User: How can a nanobody grip a surface where greasy side chains lie among amides, acids and exposed backbone? The target is a GIY-YIG domain-containing protein from Gammaproteobacteria.

Target: MQTTEDCWFLYMVRTASGALYTGITTDVARRFLQHQQGTGAKALRGKGPLTLVFQCPAGDRSRASKLEYRLKQQPRADKLRLVEQQPDNLLLWLTGQP

Starting nanobody: EVQLLESGGGEVQPGGSLRLSCAASGFTVSTAWMSWYRQAPGKQREWVSTIVRSGETYYAESVKGRFTISRDNAKNTLYLQMSSLRAEDTAVYYCAKFPGGGGSAPGGGKFYWGQGTLVTVKP

Computed backbone of the complex, before any changes:
């Protein structure tokens, strides 16, 4: 067994002010609850109410990390478009960006 | 209004099988990403399985090969077929609707949970 079979997910959270946070995890509900409770990402503490606005399967840990990095580099306007479009395939959506 | 109602929980011997159901209303299950989660006594809720709009399925490593997620679009119902049950599968199982790729059901963008159904695998 050379590769972990864990399924990683990429997700996005919107804060009360409208800021967007991108993360990866093997369990979106658990991670989101941690953010809501203030035990997750420092950047999200005190920023509630939080809304989970996007998630997708992201493959193994390595692929998920690459997707996370690429999405974090996108301008806010593109992230908002992602949330509106809710694409089935994030990698394909990222390659189609202007 | 989105509602999710789980059923089918109960007591079962190790190695046994159960089928859980989640009746959905307020949206069409085939237009949403649907998941099962579970919470064992004293533990955090953990992800079990997901079926996406296209019908592709995903499983936590701990349940692969033993659990099968499915849906019946005519009945607007999500299922979890559990087999080869073990003591560590004892938990309250929750049906969940999340925003995600391709989901556009009414209430999209919001996170919804059912009330849960208890599965007990006896020692």
């Amino acid at each position: 067994m050379q590769t972990t079979e864990d399924c990683w997910f990429l997700y996005m959270v919107r804060t009360a002010s409208g800021a967007l946070y991108t993360g990866i995890t093997t369990d979106v509900a658990r991670r989101f609850l941690q953010h809501q409770q203030g035990t997750g990402a420092k950047a999200l503490r005190g920023k509630g109410p939080l809304t989970l606005v996007f998630q997708c399967p992201a493959g193994d840990r390595s692929r998920a990390s690459k997707l996370e990095y690429r999405l974090k580099q996108q301008p806010r306007a593109d992230k908002l478009r992602l949330v509106e479009q809710q694409p089935d395939n994030l990698l394909l959506w990222l390659t189609g960006q202007p | 209004e989105v509602q999710l109602l789980e059923s089918g929980g109960g007591e079962v011997q190790p190695g046994g099988s159960l089928r859980l159901s989640c009746a959905a209303s307020g949206f069409t299950v085939s237009t949403a990403w649907m998941s099962w989660y579970r919470q064992a006594p004293g533990k955090q809720r953990e992800w079990v399985s997901t079926i996406v709009r296209s019908g592709e399925t995903y499983y936590a490593e701990s349940v692969k090969g033993r659990f099968t997620i499915s849906r019946d679009n005519a009945k607007n119902t999500l299922y979890l077929q559990m087999s080869s049950l073990r003591a560590e599968d004892t938990a309250v199982y929750y049906c969940a609707k999340f925003p995600g790729g391709g989901g556009s059901a009414p209430g999209g963008g919001k996170f919804y949970w059912g009330q849960g159904t208890l599965v007990t695998v006896k020692p």

Expert: It has to cover the nonpolar patches while offering hydrogen bonds to the polar groups it takes away from water. All structures and binding outcomes here come from a structure prediction model, not from measurement. Numbering is sequential along each chain, with no antibody scheme.

At the start, the binder's Trp33, Trp47 and Tyr58 cover a region spanning target Cys7, Phe9 and Gln55 to Pro57. Its Phe98 and Phe111 meet target Leu52.

User: What does Ala105Gly do?

Expert: The score is essentially unchanged, so the starting sequence remains the working design. Neither residue at this CDR3 position keeps a steady contact with the target, although the pose shifts.

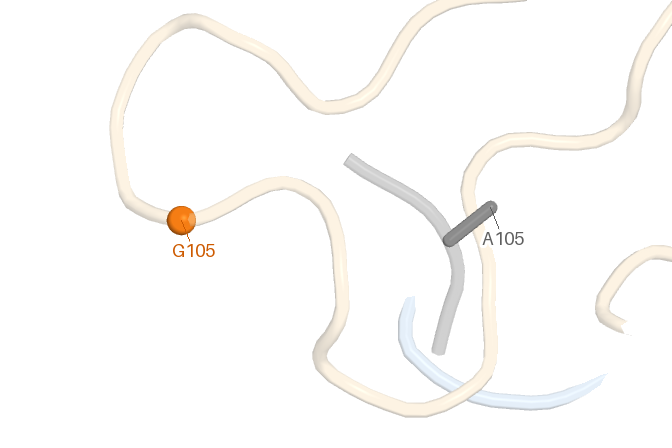
Ala105Gly, with the old binder laid onto the new pose, the old side chain gray and the new orange; target residues, blue in close-ups, are too distant to draw. These views use one predicted model apiece and draw its polar contacts as dashes; the description keeps to bonds found in a majority of the models.

User: And Trp33His/Gly100Tyr?

Expert: The modelled interface deteriorates, and the pair is dropped. Trp33 in CDR1 lay against target Gln55, Cys56 and Pro57, while the backbone of Gly100 in CDR3 hydrogen-bonded to target Gln86. The new design cannot be placed reliably, and neither swap can be singled out.

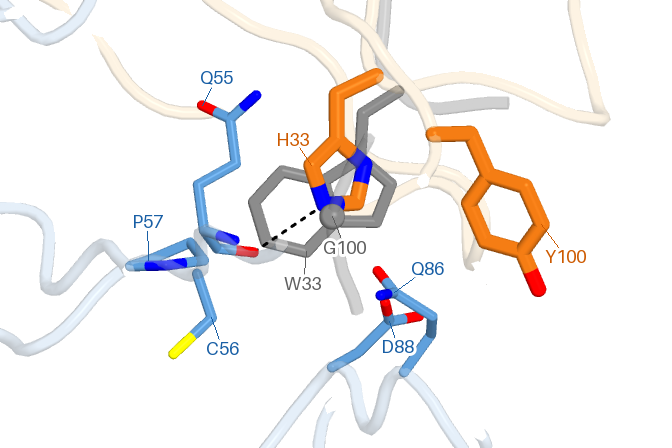
Trp33His/Gly100Tyr, with target Gln55, Cys56, Pro57, Gln86 and Asp88.

User: What about Trp33Tyr?

Expert: It is a predicted gain and becomes the working design. Tyrosine keeps the packing on target Gln55 to Pro57 and also reaches Asp88, with a hydrogen bond. A ring tipped with a hydroxyl plausibly suits this boundary between nonpolar surface and an acid.

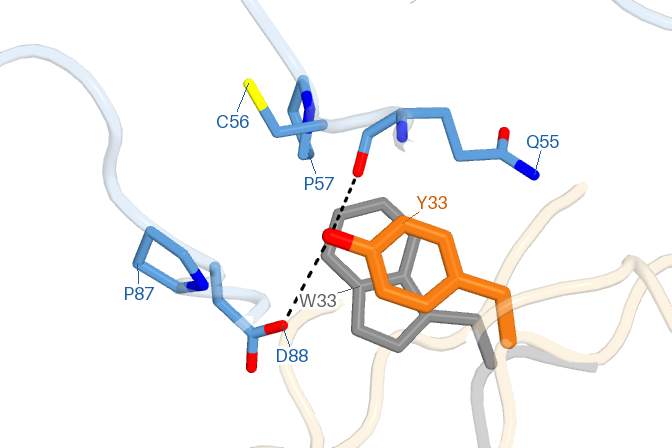
Trp33Tyr beside target Gln55, Cys56, Pro57 and Asp88.

User: How does Arg53His/Ala105Gly fare?

Expert: The modelled interface improves, and both swaps are carried forward. In CDR2, Arg53 formed a salt bridge with target Asp88 and a hydrogen bond to the Gln86 backbone. His53 instead rests against Asp88 and hydrogen-bonds to it. Since Ala105Gly alone was neutral earlier and still makes no steady contact, histidine's fit is the likelier cause.

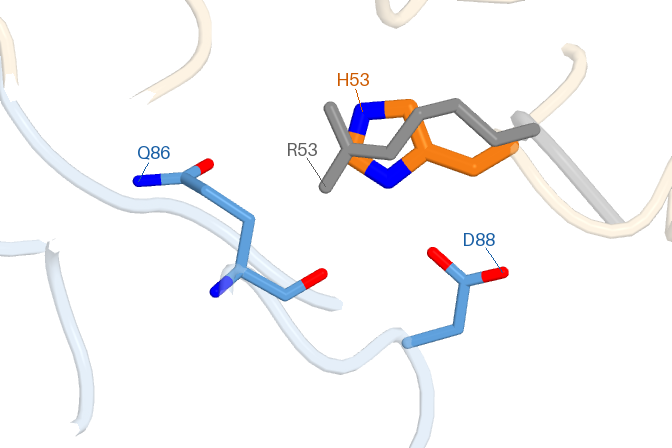
Arg53His with target Gln86 and Asp88.

User: What happens with Val52Ala?

Expert: It is predicted to destabilize the complex greatly, so valine stays. This CDR2 side chain sits against target Pro57 and Asp88, and with alanine no dependable pose emerges. A lone methyl is probably too small to fill that space.

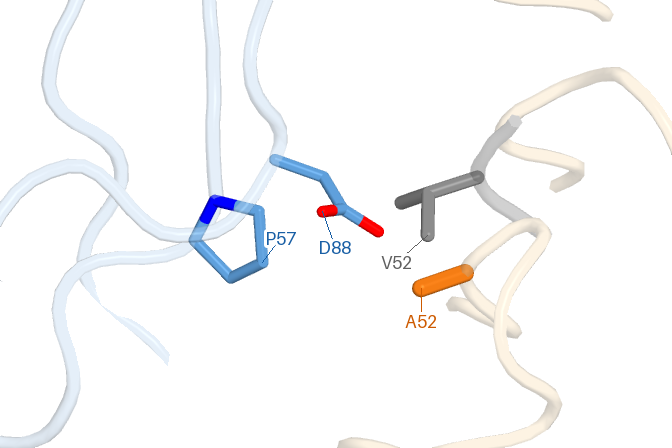
Val52Ala with target Pro57 and Asp88.

User: And Phe111Ser?

Expert: A large predicted loss, and it is discarded. Phe111 in CDR3 covers target Val28, Ala29, Phe32 and Leu52, a nonpolar patch where helix meets strand. Small, polar serine presumably cannot cover it, and the binder's placement becomes uncertain.

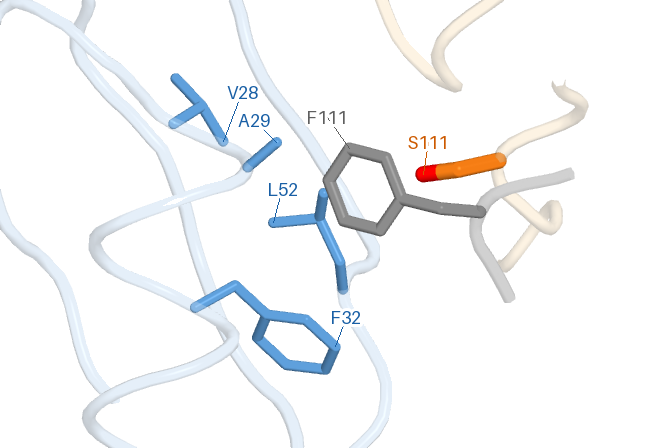
Phe111Ser with target Val28, Ala29, Phe32 and Leu52.

User: What does Tyr58Arg give?

Expert: It is far inferior by the score and is not kept. The CDR2 tyrosine leans on target Cys7 and Pro57, whereas the arginine design has no trustworthy pose. A flexible, charged chain is likely a poor substitute for a flat ring against proline.

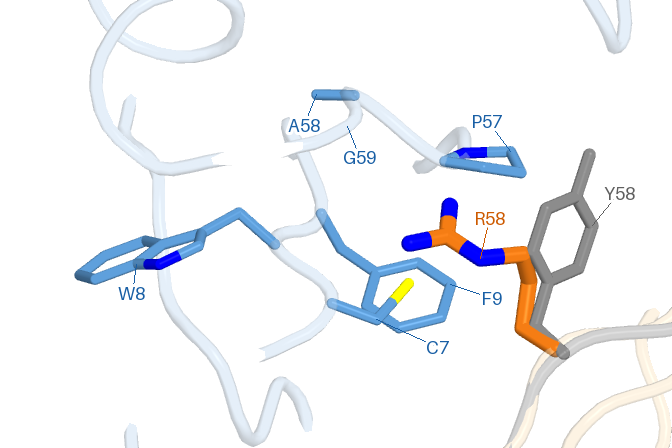
Tyr58Arg laid onto the earlier design's pose, near target Cys7, Phe9 and Pro57.

User: How about Tyr33Glu/Ser104Pro?

Expert: This is expected to reduce affinity sharply, so the working design stands. Glu33 still touches and hydrogen-bonds to target Gln55 but gives up Cys56, Pro57 and Asp88. Binder Tyr37 also loses its hydrogen bonds to target Asp27 and Ala29. Position 104 in CDR3 has no steady contact either way. Repulsion from Asp88 or a stiffened loop could each contribute.

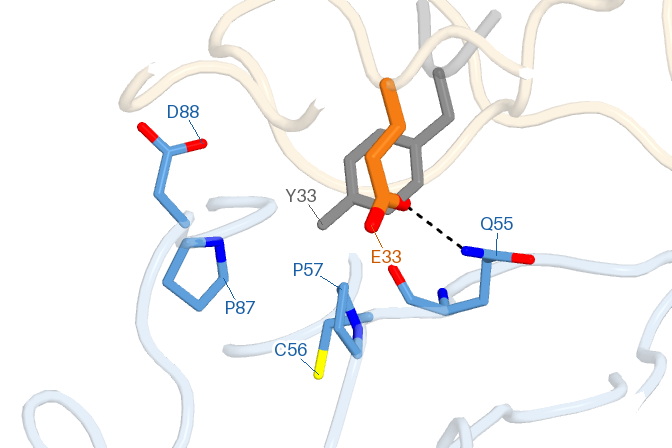
Tyr33Glu with target Gln55, Cys56, Pro57 and Asp88.

User: And Tyr58Phe/Phe111Met?

Expert: The modelled interface deteriorates badly, and both are rejected. One swap removes a hydroxyl from the ring on target Cys7 and Pro57, and the other replaces the ring on the Val28 patch with a flexible chain. Both look conservative, but without a reliable pose, contacts cannot show which matters.

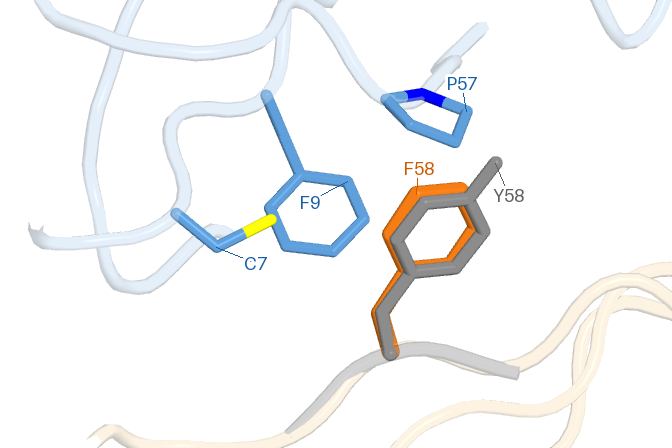
Tyr58Phe laid onto the earlier design's pose, with target Cys7, Phe9 and Pro57.

User: What comes of Ser54His?

Expert: A predicted loss, so serine remains. Ser54 in CDR2 hydrogen-bonds to target Asp88 through both backbone and side chain. Histidine keeps a side-chain bond and adds packing but loses the backbone bond, perhaps because its bulk displaces the loop.

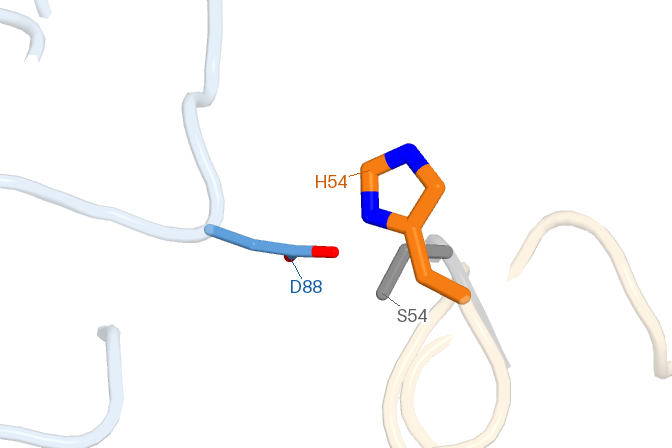
Ser54His beside target Asp88.

User: What about Ser104Asp?

Expert: It is superior by the score and joins the working design. Neither serine nor aspartate touches the target consistently, so the contacts do not explain the gain.

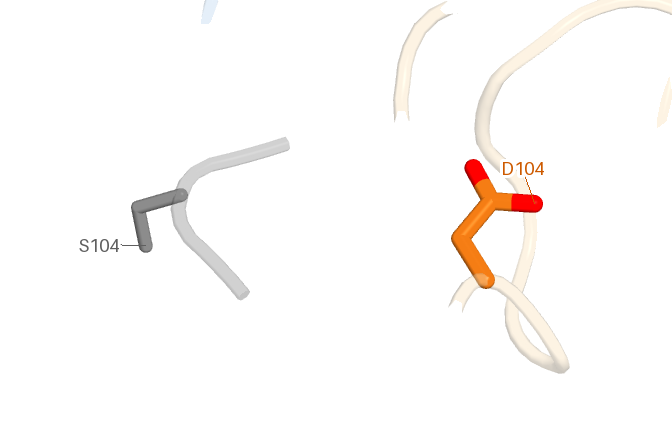
Ser104Asp, with the old binder laid onto the new pose and no target residue near enough to draw.

User: What does Tyr33Trp do in this background?

Expert: It is predicted to destabilize the complex strongly, and tyrosine is retained. Tryptophan reaches target Phe9 but lets go of Asp88. Binder Thr50, Val52 and Ser54 also lose contacts with target Phe9, Pro57 and Asp88, respectively, suggesting that the larger ring unseats CDR2.

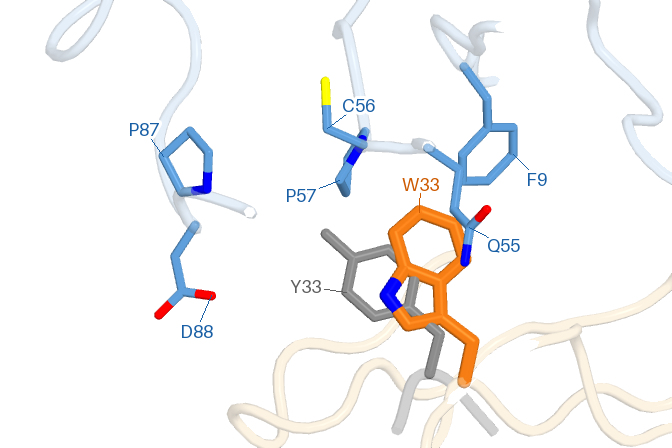
Tyr33Trp with target Phe9, Gln55, Cys56, Pro57 and Asp88.

User: And Tyr33Phe/Tyr58Thr?

Expert: The predicted loss is large, and neither is adopted. Phe33 lacks the hydroxyl that can bond to target Asp88, and Thr58 lacks the ring that covered target Cys7 and Pro57. Either could be responsible, and the pose is too uncertain to interpret.

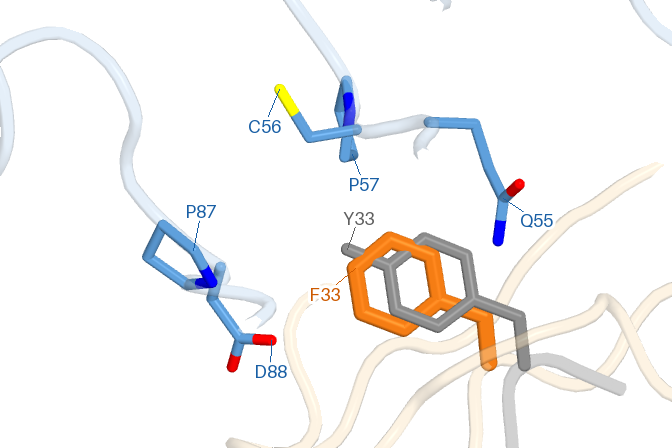
Tyr33Phe with target Gln55, Cys56, Pro57 and Asp88.

User: How does Gly101Pro do?

Expert: It is inferior by the score, so glycine stays. Proline gives this CDR3 position a contact with target Gln86 where it had no steady one. Elsewhere, binder Glu61 gains a hydrogen bond to target Asp6, while binder Lys64 loses one to target Glu5. These exchanges do not clearly explain the result; the loop may need glycine's flexibility.

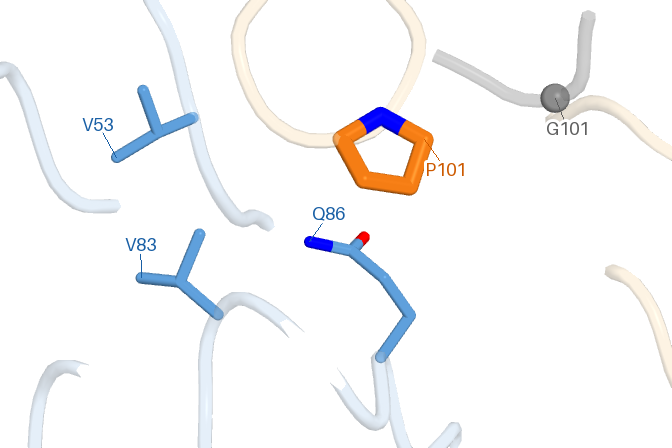
Gly101Pro, with the old binder laid onto the new pose, near target Val53, Val83 and Gln86.

User: What about Tyr33Gln/Phe111Tyr?

Expert: The pair is expected to enhance affinity, and both enter the working design. Gln33 gives up target Cys56, Pro57 and Asp88 but hydrogen-bonds to the backbone and side chain of Gln55. Tyr111 keeps the packing on target Val28, Ala29 and Leu52 and adds its own bond to Gln55. Binder Phe98 gains contact along target Leu52 to Phe54. Satisfying Gln55 with neutral partners may outweigh the lost packing, though neither swap is tested alone.

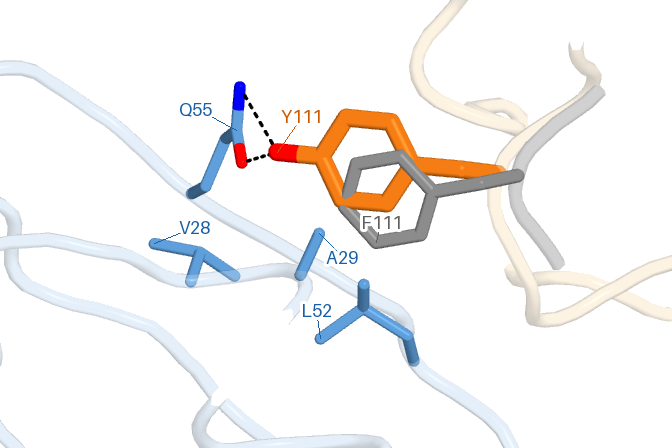
Phe111Tyr with target Val28, Ala29, Leu52 and Gln55.

User: And Phe98Trp?

Expert: The modelled interface deteriorates markedly, so phenylalanine is kept. Both rings lie along target Leu52 to Gln55. With tryptophan, however, binder Gln33 and Thr50 lose packing on target Gln55 and Phe9, and binder Tyr37 loses its bond to the target's Ala29 backbone. Extra bulk in CDR3 may pry these residues away.

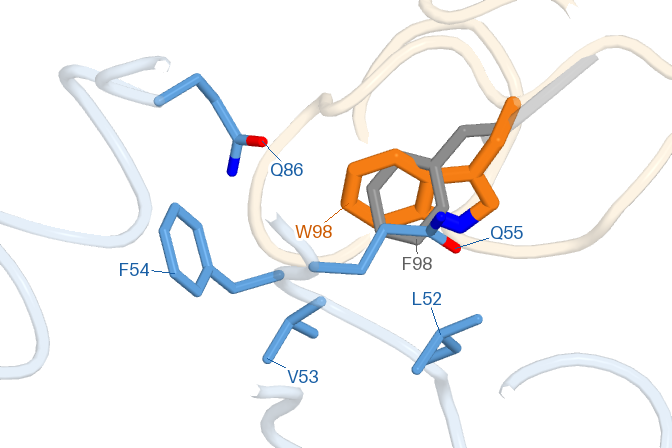
Phe98Trp with target Leu52, Val53, Phe54, Gln55 and Gln86.

User: What does Gln33Trp/His53Gln do?

Expert: It is expected to reduce affinity greatly and is set aside. It replaces residues that hydrogen-bond to target Gln55 and Asp88, and no convincing pose results. Tryptophan's earlier showing makes it a suspect, but Gln53 may contribute too.

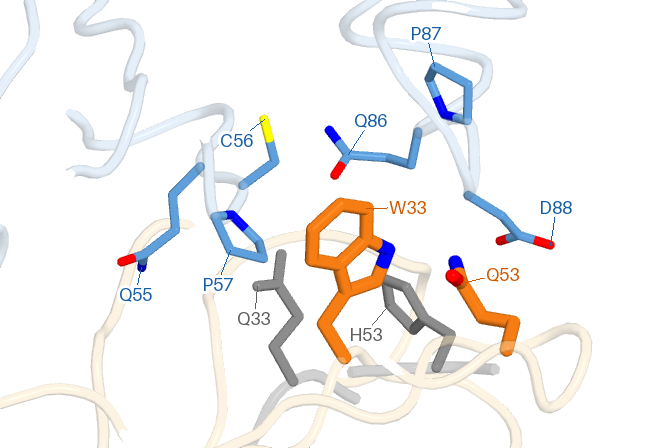
Gln33Trp/His53Gln with target Gln55, Pro57, Gln86 and Asp88.

User: Which design is best overall?

Expert: The one carrying Trp33Gln/Arg53His/Ser104Asp/Ala105Gly/Phe111Tyr. It is far superior to the start by the score, and its interface is predicted with confidence.

Final sequence: EVQLLESGGGEVQPGGSLRLSCAASGFTVSTAQMSWYRQAPGKQREWVSTIVHSGETYYAESVKGRFTISRDNAKNTLYLQMSSLRAEDTAVYYCAKFPGGGGDGPGGGKYYWGQGTLVTVKP

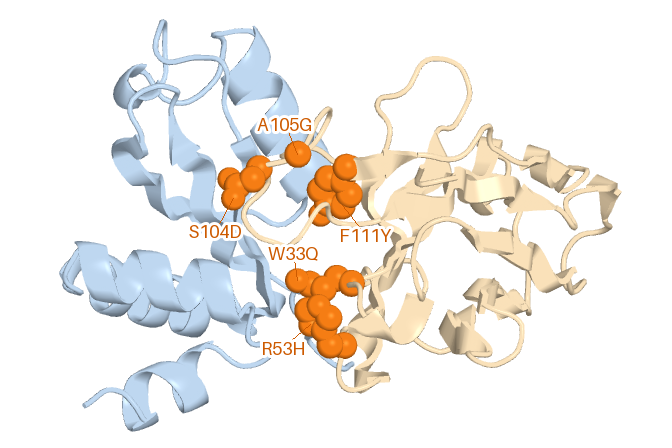
The whole final complex, with the target pale blue, the binder pale orange and side chains that differ from the start as orange spheres.

User: So what does this target want from a binder?

Expert: The predictions favor well-fitted nonpolar packing alongside neutral hydrogen-bonding groups. For packing, they favor an aromatic ring at binder position 111 over target Val28, Ala29 and Leu52, phenylalanine at 98 along the target strand, and binder Val52 and Tyr58 against target Pro57. Framework Tyr37, Trp47 and Trp113 also make contact, though no swap tests them.

Among polar groups, target Gln55 is best served by binder Gln33 together with Tyr111, and target Asp88 by binder His53 and a small Ser54.

The predictions disfavor shrinking position 52, removing the rings at 58 or 111, putting tryptophan at 33 or 98, histidine at 54 or proline at 101. An acid at 33 also looks unfavorable, though it appears only in a pair. A new contact seems to help only when the rest of the interface stays seated.